# Nanobody changes against a Lachnospiraceae HMA domain

A loop phenylalanine, with an isoleucine beside it, was the landmark of the site on this target, an HMA domain-containing protein from Lachnospiraceae. The site continued across strands bearing lysines and out to the C-terminus.

Target sequence: MKRMLKLEGLDCADCAAKLENRIKALDGVVNAGINFITLKCSVEALDKDMEDVLEKVVKLINAEHPEIKVKRA

Starting nanobody: DVQLVESGGGLVQAGGSLRLSCAASGFAFEDAVMYWGRQAPGKGREWVSGIAGRSGNTAYASSVKGRFTISRDNAKNTLYLQMNNLKPEDTALYYCAREKDPFSNEFYWGQGTQVTVSS

Modelled complex:
Amino acid sequence: MKRMLKLEGLDCADCAAKLENRIKALDGVVNAGINFITLKCSVEALDKDMEDVLEKVVKLINAEHPEIKVKRA
Amino acid sequence: DVQLVESGGGLVQAGGSLRLSCAASGFAFEDAVMYWGRQAPGKGREWVSGIAGRSGNTAYASSVKGRFTISRDNAKNTLYLQMNNLKPEDTALYYCAREKDPFSNEFYWGQGTQVTVSS
């Protein structure tokens, strides 16, 4: 299963790359990708894990980059 | 209906310049985040640049930063890409794009305009 987040306020390409690697390392994340041009973050996880994974992703982003507004459907 | 029509492509020698235009209709252009993408022969489509509607914040692929400038004219519903110091590797079909939904990877795309850079 794949979900898409919008990262408003992401303004650094190196920050995007580091954040992407941190997200990939989270437990339950099968894959992830951040696009600095479109400001979109894809997260792939098992269907049963997805809500827990998304909570971990949002918490990580809020902790490391409080300036980023994470939007999700 | 959303329509995006690119123009301004052509054949240019390396080191030259071109300005691409994208005429937009069918949506509130001034609020939309707009993008340029390109696809070289035999390769996948890649993002080139984006520009936010209200803030006007821009982003560029590293391969074009410093050479390309994205801009918009909200009164004319037109997106631009100024391409300077063109290189043969910039040869591609260039597409204007607008996202359908911030929570998906779906976009409205134009038909594209061909840019060919000779050495």

All structures and outcomes here were computed, and none was checked by experiment. Each mutant was built on and compared with the reference, meaning the best design up to that point. All changes were made in the nanobody.

## 1. V33D and F103A

In the starting design, V33 in CDR1 had no steady partner, while F103 in CDR3 lay against target K71, R72 and A73. The mutant came out ahead in the prediction and became the reference. D33 formed a salt bridge with target K6, and binder Y35 gained a hydrogen bond to the same lysine. A103 still touched target R72 and A73. The new charge pair was a plausible source of the gain, though the changes were not tested separately.

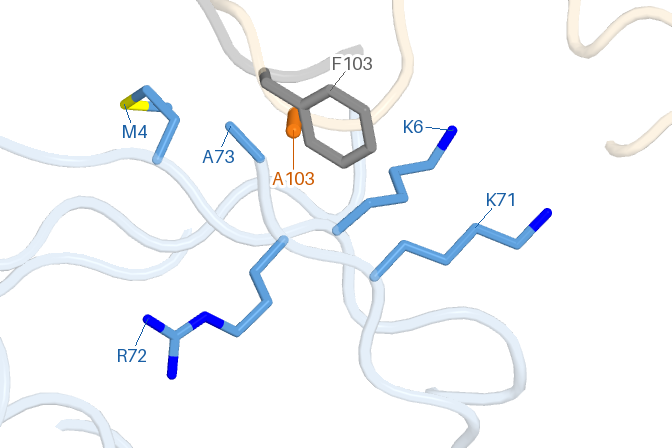
F103A beside target K71, R72 and A73, with the old side chain gray, the new one orange and target residues blue. Each close-up shows one of several predicted models, with close polar atoms joined by dashes; the description keeps to bonds found in a majority of the models.

## 2. A103F and F107Y

A103 rested on target R72 and A73, and F107, also in CDR3, on target T38. The modelled interface improved, and both changes were carried forward. The restored F103 reached target K71 again, and Y107 hydrogen-bonded to target K40, which lost its bond to the backbone of binder P102. Tyrosine's hydroxyl may have offered the lysine a useful partner, but its share of the gain was not isolated.

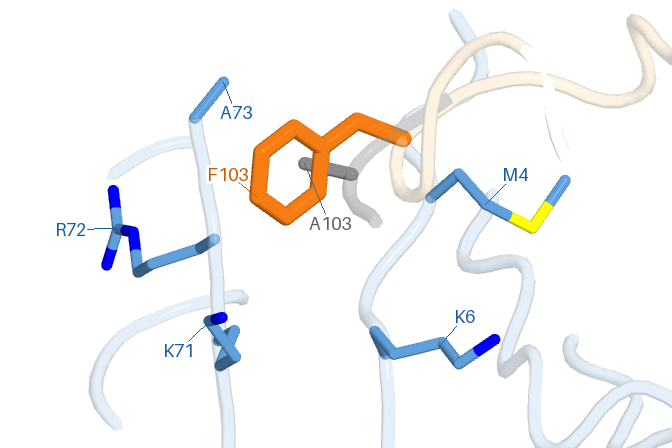
A103F with target M4, K6 and K71 to A73.

## 3. D33T and E99S

D33 paired with target K6, and E99 in CDR3 formed salt bridges with target K6 and K40. The mutant fell far behind in the prediction and was dropped. It could not be placed reliably on the target, so its contacts were unknown. Replacing both carboxylates with neutral hydroxyls probably left the lysines without a countercharge.

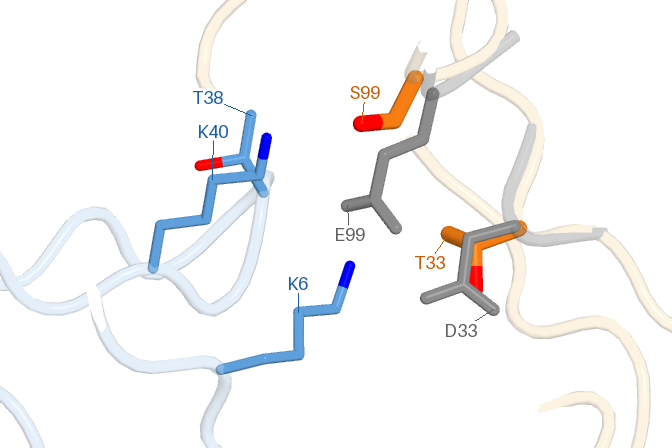
D33T and E99S superimposed on the earlier design's pose, with target K6, T38 and K40.

## 4. A59Y and D101E

A59 in CDR2 sat against target F36 and I37, while D101 in CDR3 hydrogen-bonded to target K40 through its backbone. The modelled interface deteriorated sharply, and the reference stood. No dependable binding geometry emerged. A tyrosine ring may have been too large for the space beside the hydrophobic loop, although the longer acid at 101 could also have disturbed CDR3.

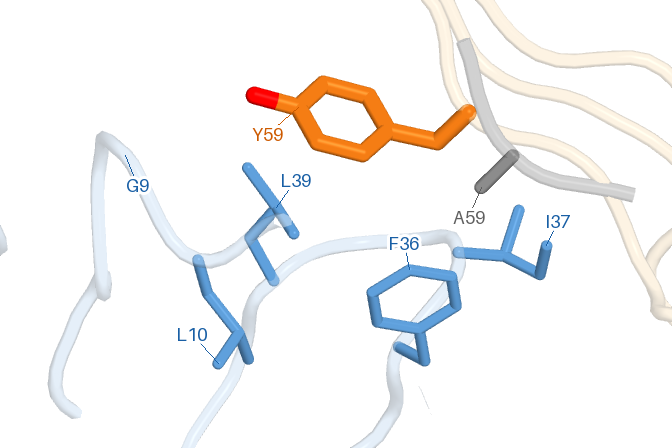
A59Y near target F36, I37 and L39.

## 5. D33Y and F103E

D33 held its salt bridge to target K6, and F103 covered target K71 to A73. This pair came out behind in the prediction and was not kept. The nanobody shifted: Y33 merely leaned on K6, and E103 touched only R72 and A73. Target K40 also lost its packing with binder E99 and its hydrogen bond with binder Y107. Losing the charge at 33 was a likely cost, and moving an acid to 103 produced no replacement salt bridge.

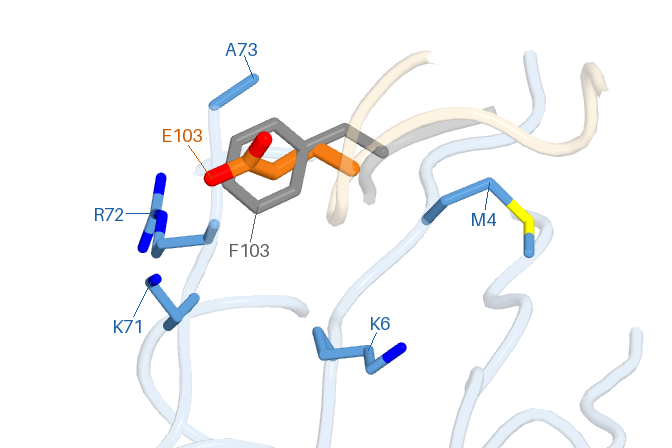
F103E alongside target K71, R72 and A73.

## 6. A52R

A52 in CDR2 made no consistent contact with the target. The change was expected to enhance affinity, and this mutant became the reference. R52 hydrogen-bonded to the backbone of target F36 and I37 and lay against target L39, although binder Y35 lost its bond to target K6. As the only change, arginine accounted for the gain, probably because it was long enough to donate hydrogen bonds to the loop's carbonyls. Even a hydrophobic loop can offer polar partners through its backbone.

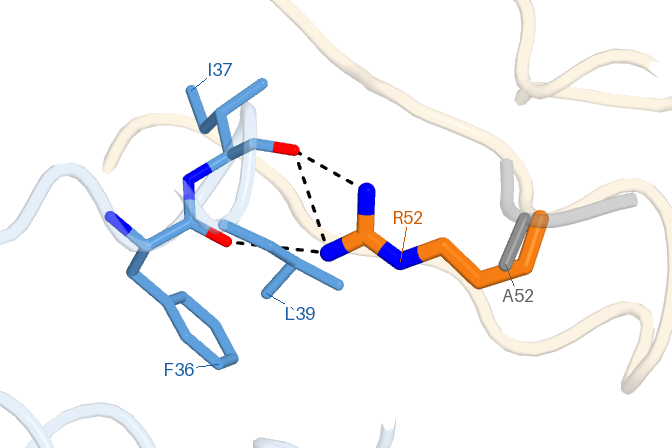
A52R with target F36, I37 and L39.

## 7. E99D and F103A

E99 bridged target K6 and K40 and also packed against the latter, while F103 contacted target K71 to A73. With these changes the modelled interface improved, and both entered the reference. D99 kept the salt bridges, and A103 gave up K71. Binder Y35 regained its hydrogen bond to K6, while the backbone of binder D101 lost its bond to K40. The shorter acid may have fitted better between the lysines, or the smaller residue at 103 may have let CDR3 settle.

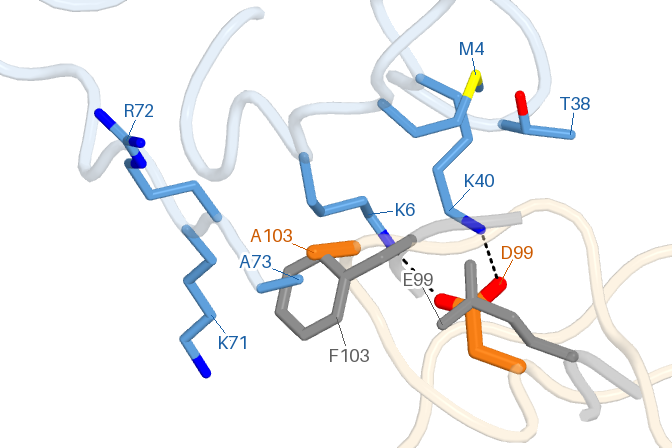
E99D and F103A with target K6, K40 and K71 to A73.

## 8. Y35H and R52L

Y35 in CDR1 hydrogen-bonded to target K6 and rested on target I37 and T38, while R52 held the backbone of that loop. The prediction put the mutant far behind, and neither change survived. Its position on the target was too uncertain to assign contacts. Leucine's side chain cannot donate hydrogen bonds and histidine has less reach than tyrosine, so either could have loosened the hold on the loop.

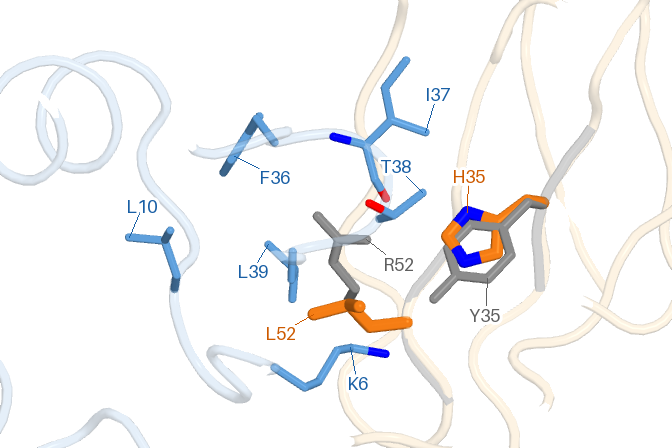
Y35H and R52L overlaid on the earlier design's pose, with target K6 and F36 to L39.

## 9. A103Y

A103 touched the target's last residues, R72 and A73. Tyrosine here was expected to reduce affinity, so alanine stayed. Y103 nevertheless added contacts with target K6 and K71, and target K40 gained a backbone hydrogen bond from binder D101 and packing from binder Y107. These contacts did not explain the loss, but they showed that touching more of the target need not improve a design.

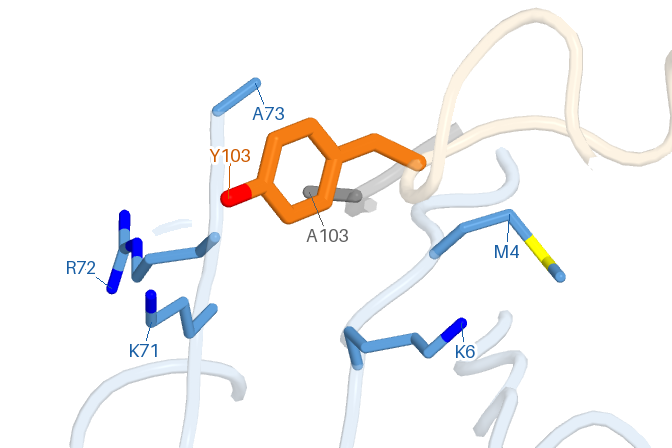
A103Y among target M4, K6 and K71 to A73.

## 10. D33W and R52Y

D33 was paired with target K6, and R52 engaged target F36, I37 and L39. A large deterioration of the modelled interface followed, leaving the reference unchanged. The prediction gave no trustworthy arrangement of the complex. The aromatic rings removed the charge facing K6 and the arginine bonded to the loop, and their bulk may have added to the cost.

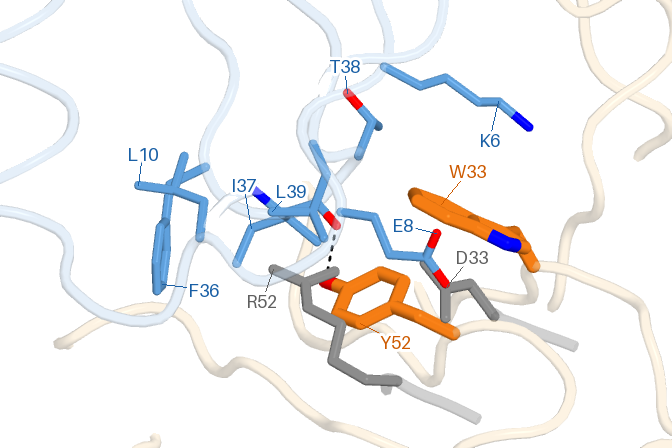
D33W and R52Y near target K6 and F36 to L39.

## 11. D33E and N105Y

D33 formed a salt bridge with target K6, whereas N105 in CDR3 only grazed target M4. The mutant came out behind in the prediction and was set aside. E33 preserved the salt bridge, Y105 packed against M4, and binder Y107 gained packing with target K40. The contacts gave no clear cause, though the longer acid or the added ring may have fitted less comfortably.

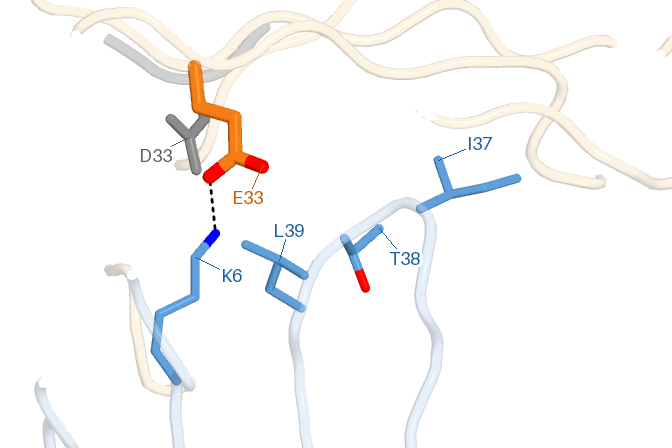
D33E with target K6, I37, T38 and L39.

## 12. G50W

G50 in CDR2 made only glancing contact with target I37. Tryptophan was expected to reduce affinity greatly, and glycine was retained. The mutant had no well-defined placement on the target. The light contact probably marked a narrow clearance over I37, with no room for an indole ring.

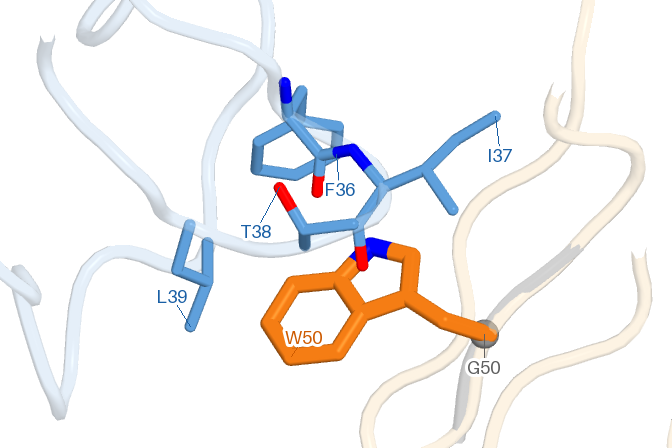
G50W superimposed on the earlier design's pose, with target F36 to L39.

## 13. A59V and A103L

A59 met target F36 and I37, and A103 met target R72 and A73. The modelled interface deteriorated, so both alanines remained. V59 kept the same partners, L103 additionally reached target L5 and K71, and binder Y107 picked up target T38. The contacts alone did not account for the result. One possibility was that the larger side chains held the surfaces in a poorer fit.

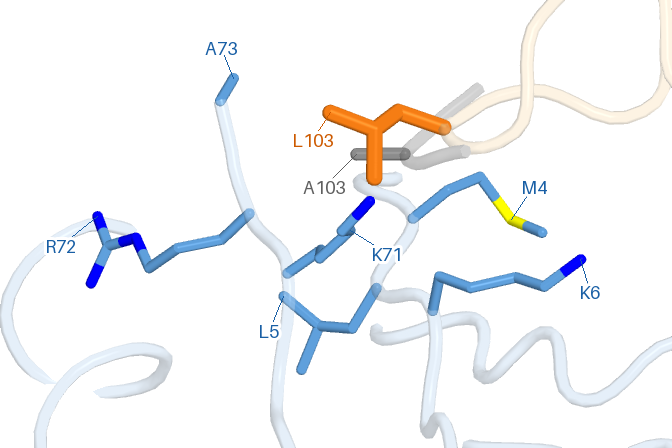
A103L beside target L5 and K71 to A73.

## 14. Y35S

Y35 spanned two parts of the site, hydrogen-bonding to target K6 and lying against target I37 and T38. Serine came out far behind in the prediction and was not adopted. No reliable complex was obtained. Serine retained a hydroxyl but lacked the ring, which suggested that tyrosine's reach and packing surface were what mattered here.

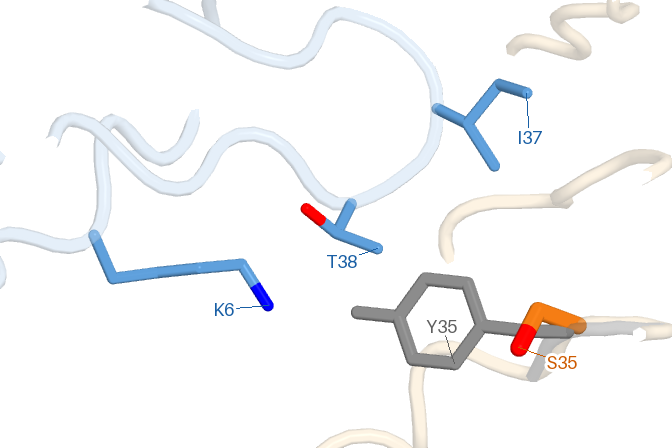
Y35S overlaid on the earlier design's pose, with target K6, I37 and T38.

## 15. G50Q

G50, which just brushed target I37, was changed to glutamine. The modelled interface deteriorated severely, and the reference held. The nanobody's placement was again uncertain. A flexible polar side chain had now fared like tryptophan, suggesting that this position lacked space or depended on glycine's backbone freedom.

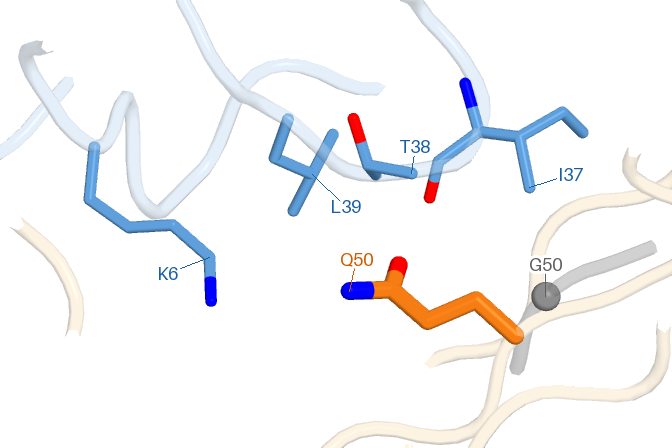
G50Q near target K6, I37, T38 and L39.

## 16. D33N and P102K

D33 paired with target K6, while P102 in CDR3 packed against that lysine and hydrogen-bonded through its backbone to target K40. The mutant was expected to reduce affinity substantially and was discarded. The nanobody adopted a different pose, with N33 only skimming target T38 and K102 finding no stable partner. Removing an acid and adding a positive charge near the target's lysines probably spoiled the charge match, and losing proline may also have loosened CDR3.

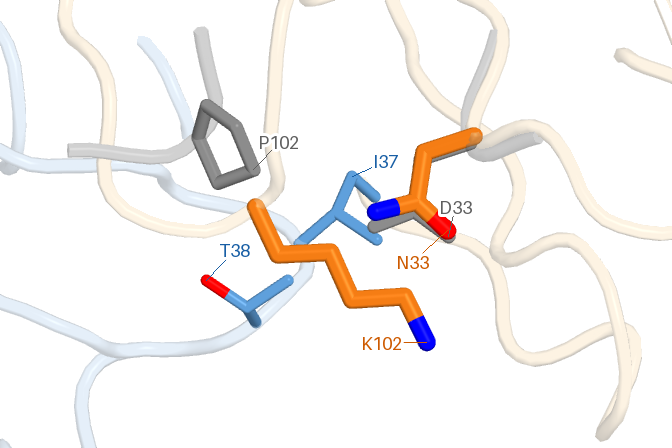
D33N and P102K with target I37 and T38, the old binder superimposed on the new pose.

## The final design

Mutant 7 was the best design overall, carrying V33D, A52R, E99D, F103A and F107Y. It came out far ahead of the start in the prediction, and its interface was modelled with moderate confidence.

Final sequence: DVQLVESGGGLVQAGGSLRLSCAASGFAFEDADMYWGRQAPGKGREWVSGIRGRSGNTAYASSVKGRFTISRDNAKNTLYLQMNNLKPEDTALYYCARDKDPASNEYYWGQGTQVTVSS

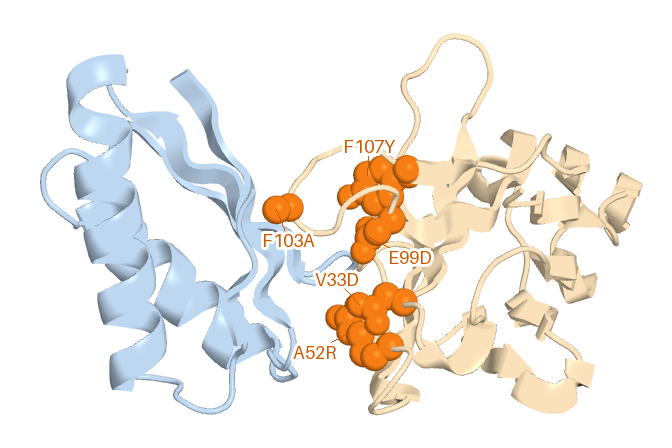
The whole final complex, with the target pale blue, the binder pale orange and side chains that differ from the start as orange spheres.

## What this target wanted from a binder

The predictions favored short acids and hydrogen-bond partners around target K6 and K40. Binder D33 paired with K6 and D99 with both lysines, supported by Y35 at K6 and by Y107 and the backbones of P102 and S104 at K40.

At the target's F36 to L39 stretch, they favored tyrosine at binder position 35 for packing and arginine at 52 for reaching the backbone. Framework W47, which was never varied, also lay against target I37 and T38.

Small residues were preferred at binder positions 50 and, in the final background, 103. The same probably held at 59, though it was only changed alongside other positions. The changes to avoid were removing the acids facing the lysines, shrinking Y35, giving up R52 (tested only in pairs) and adding bulk where glycine or alanine already met the target.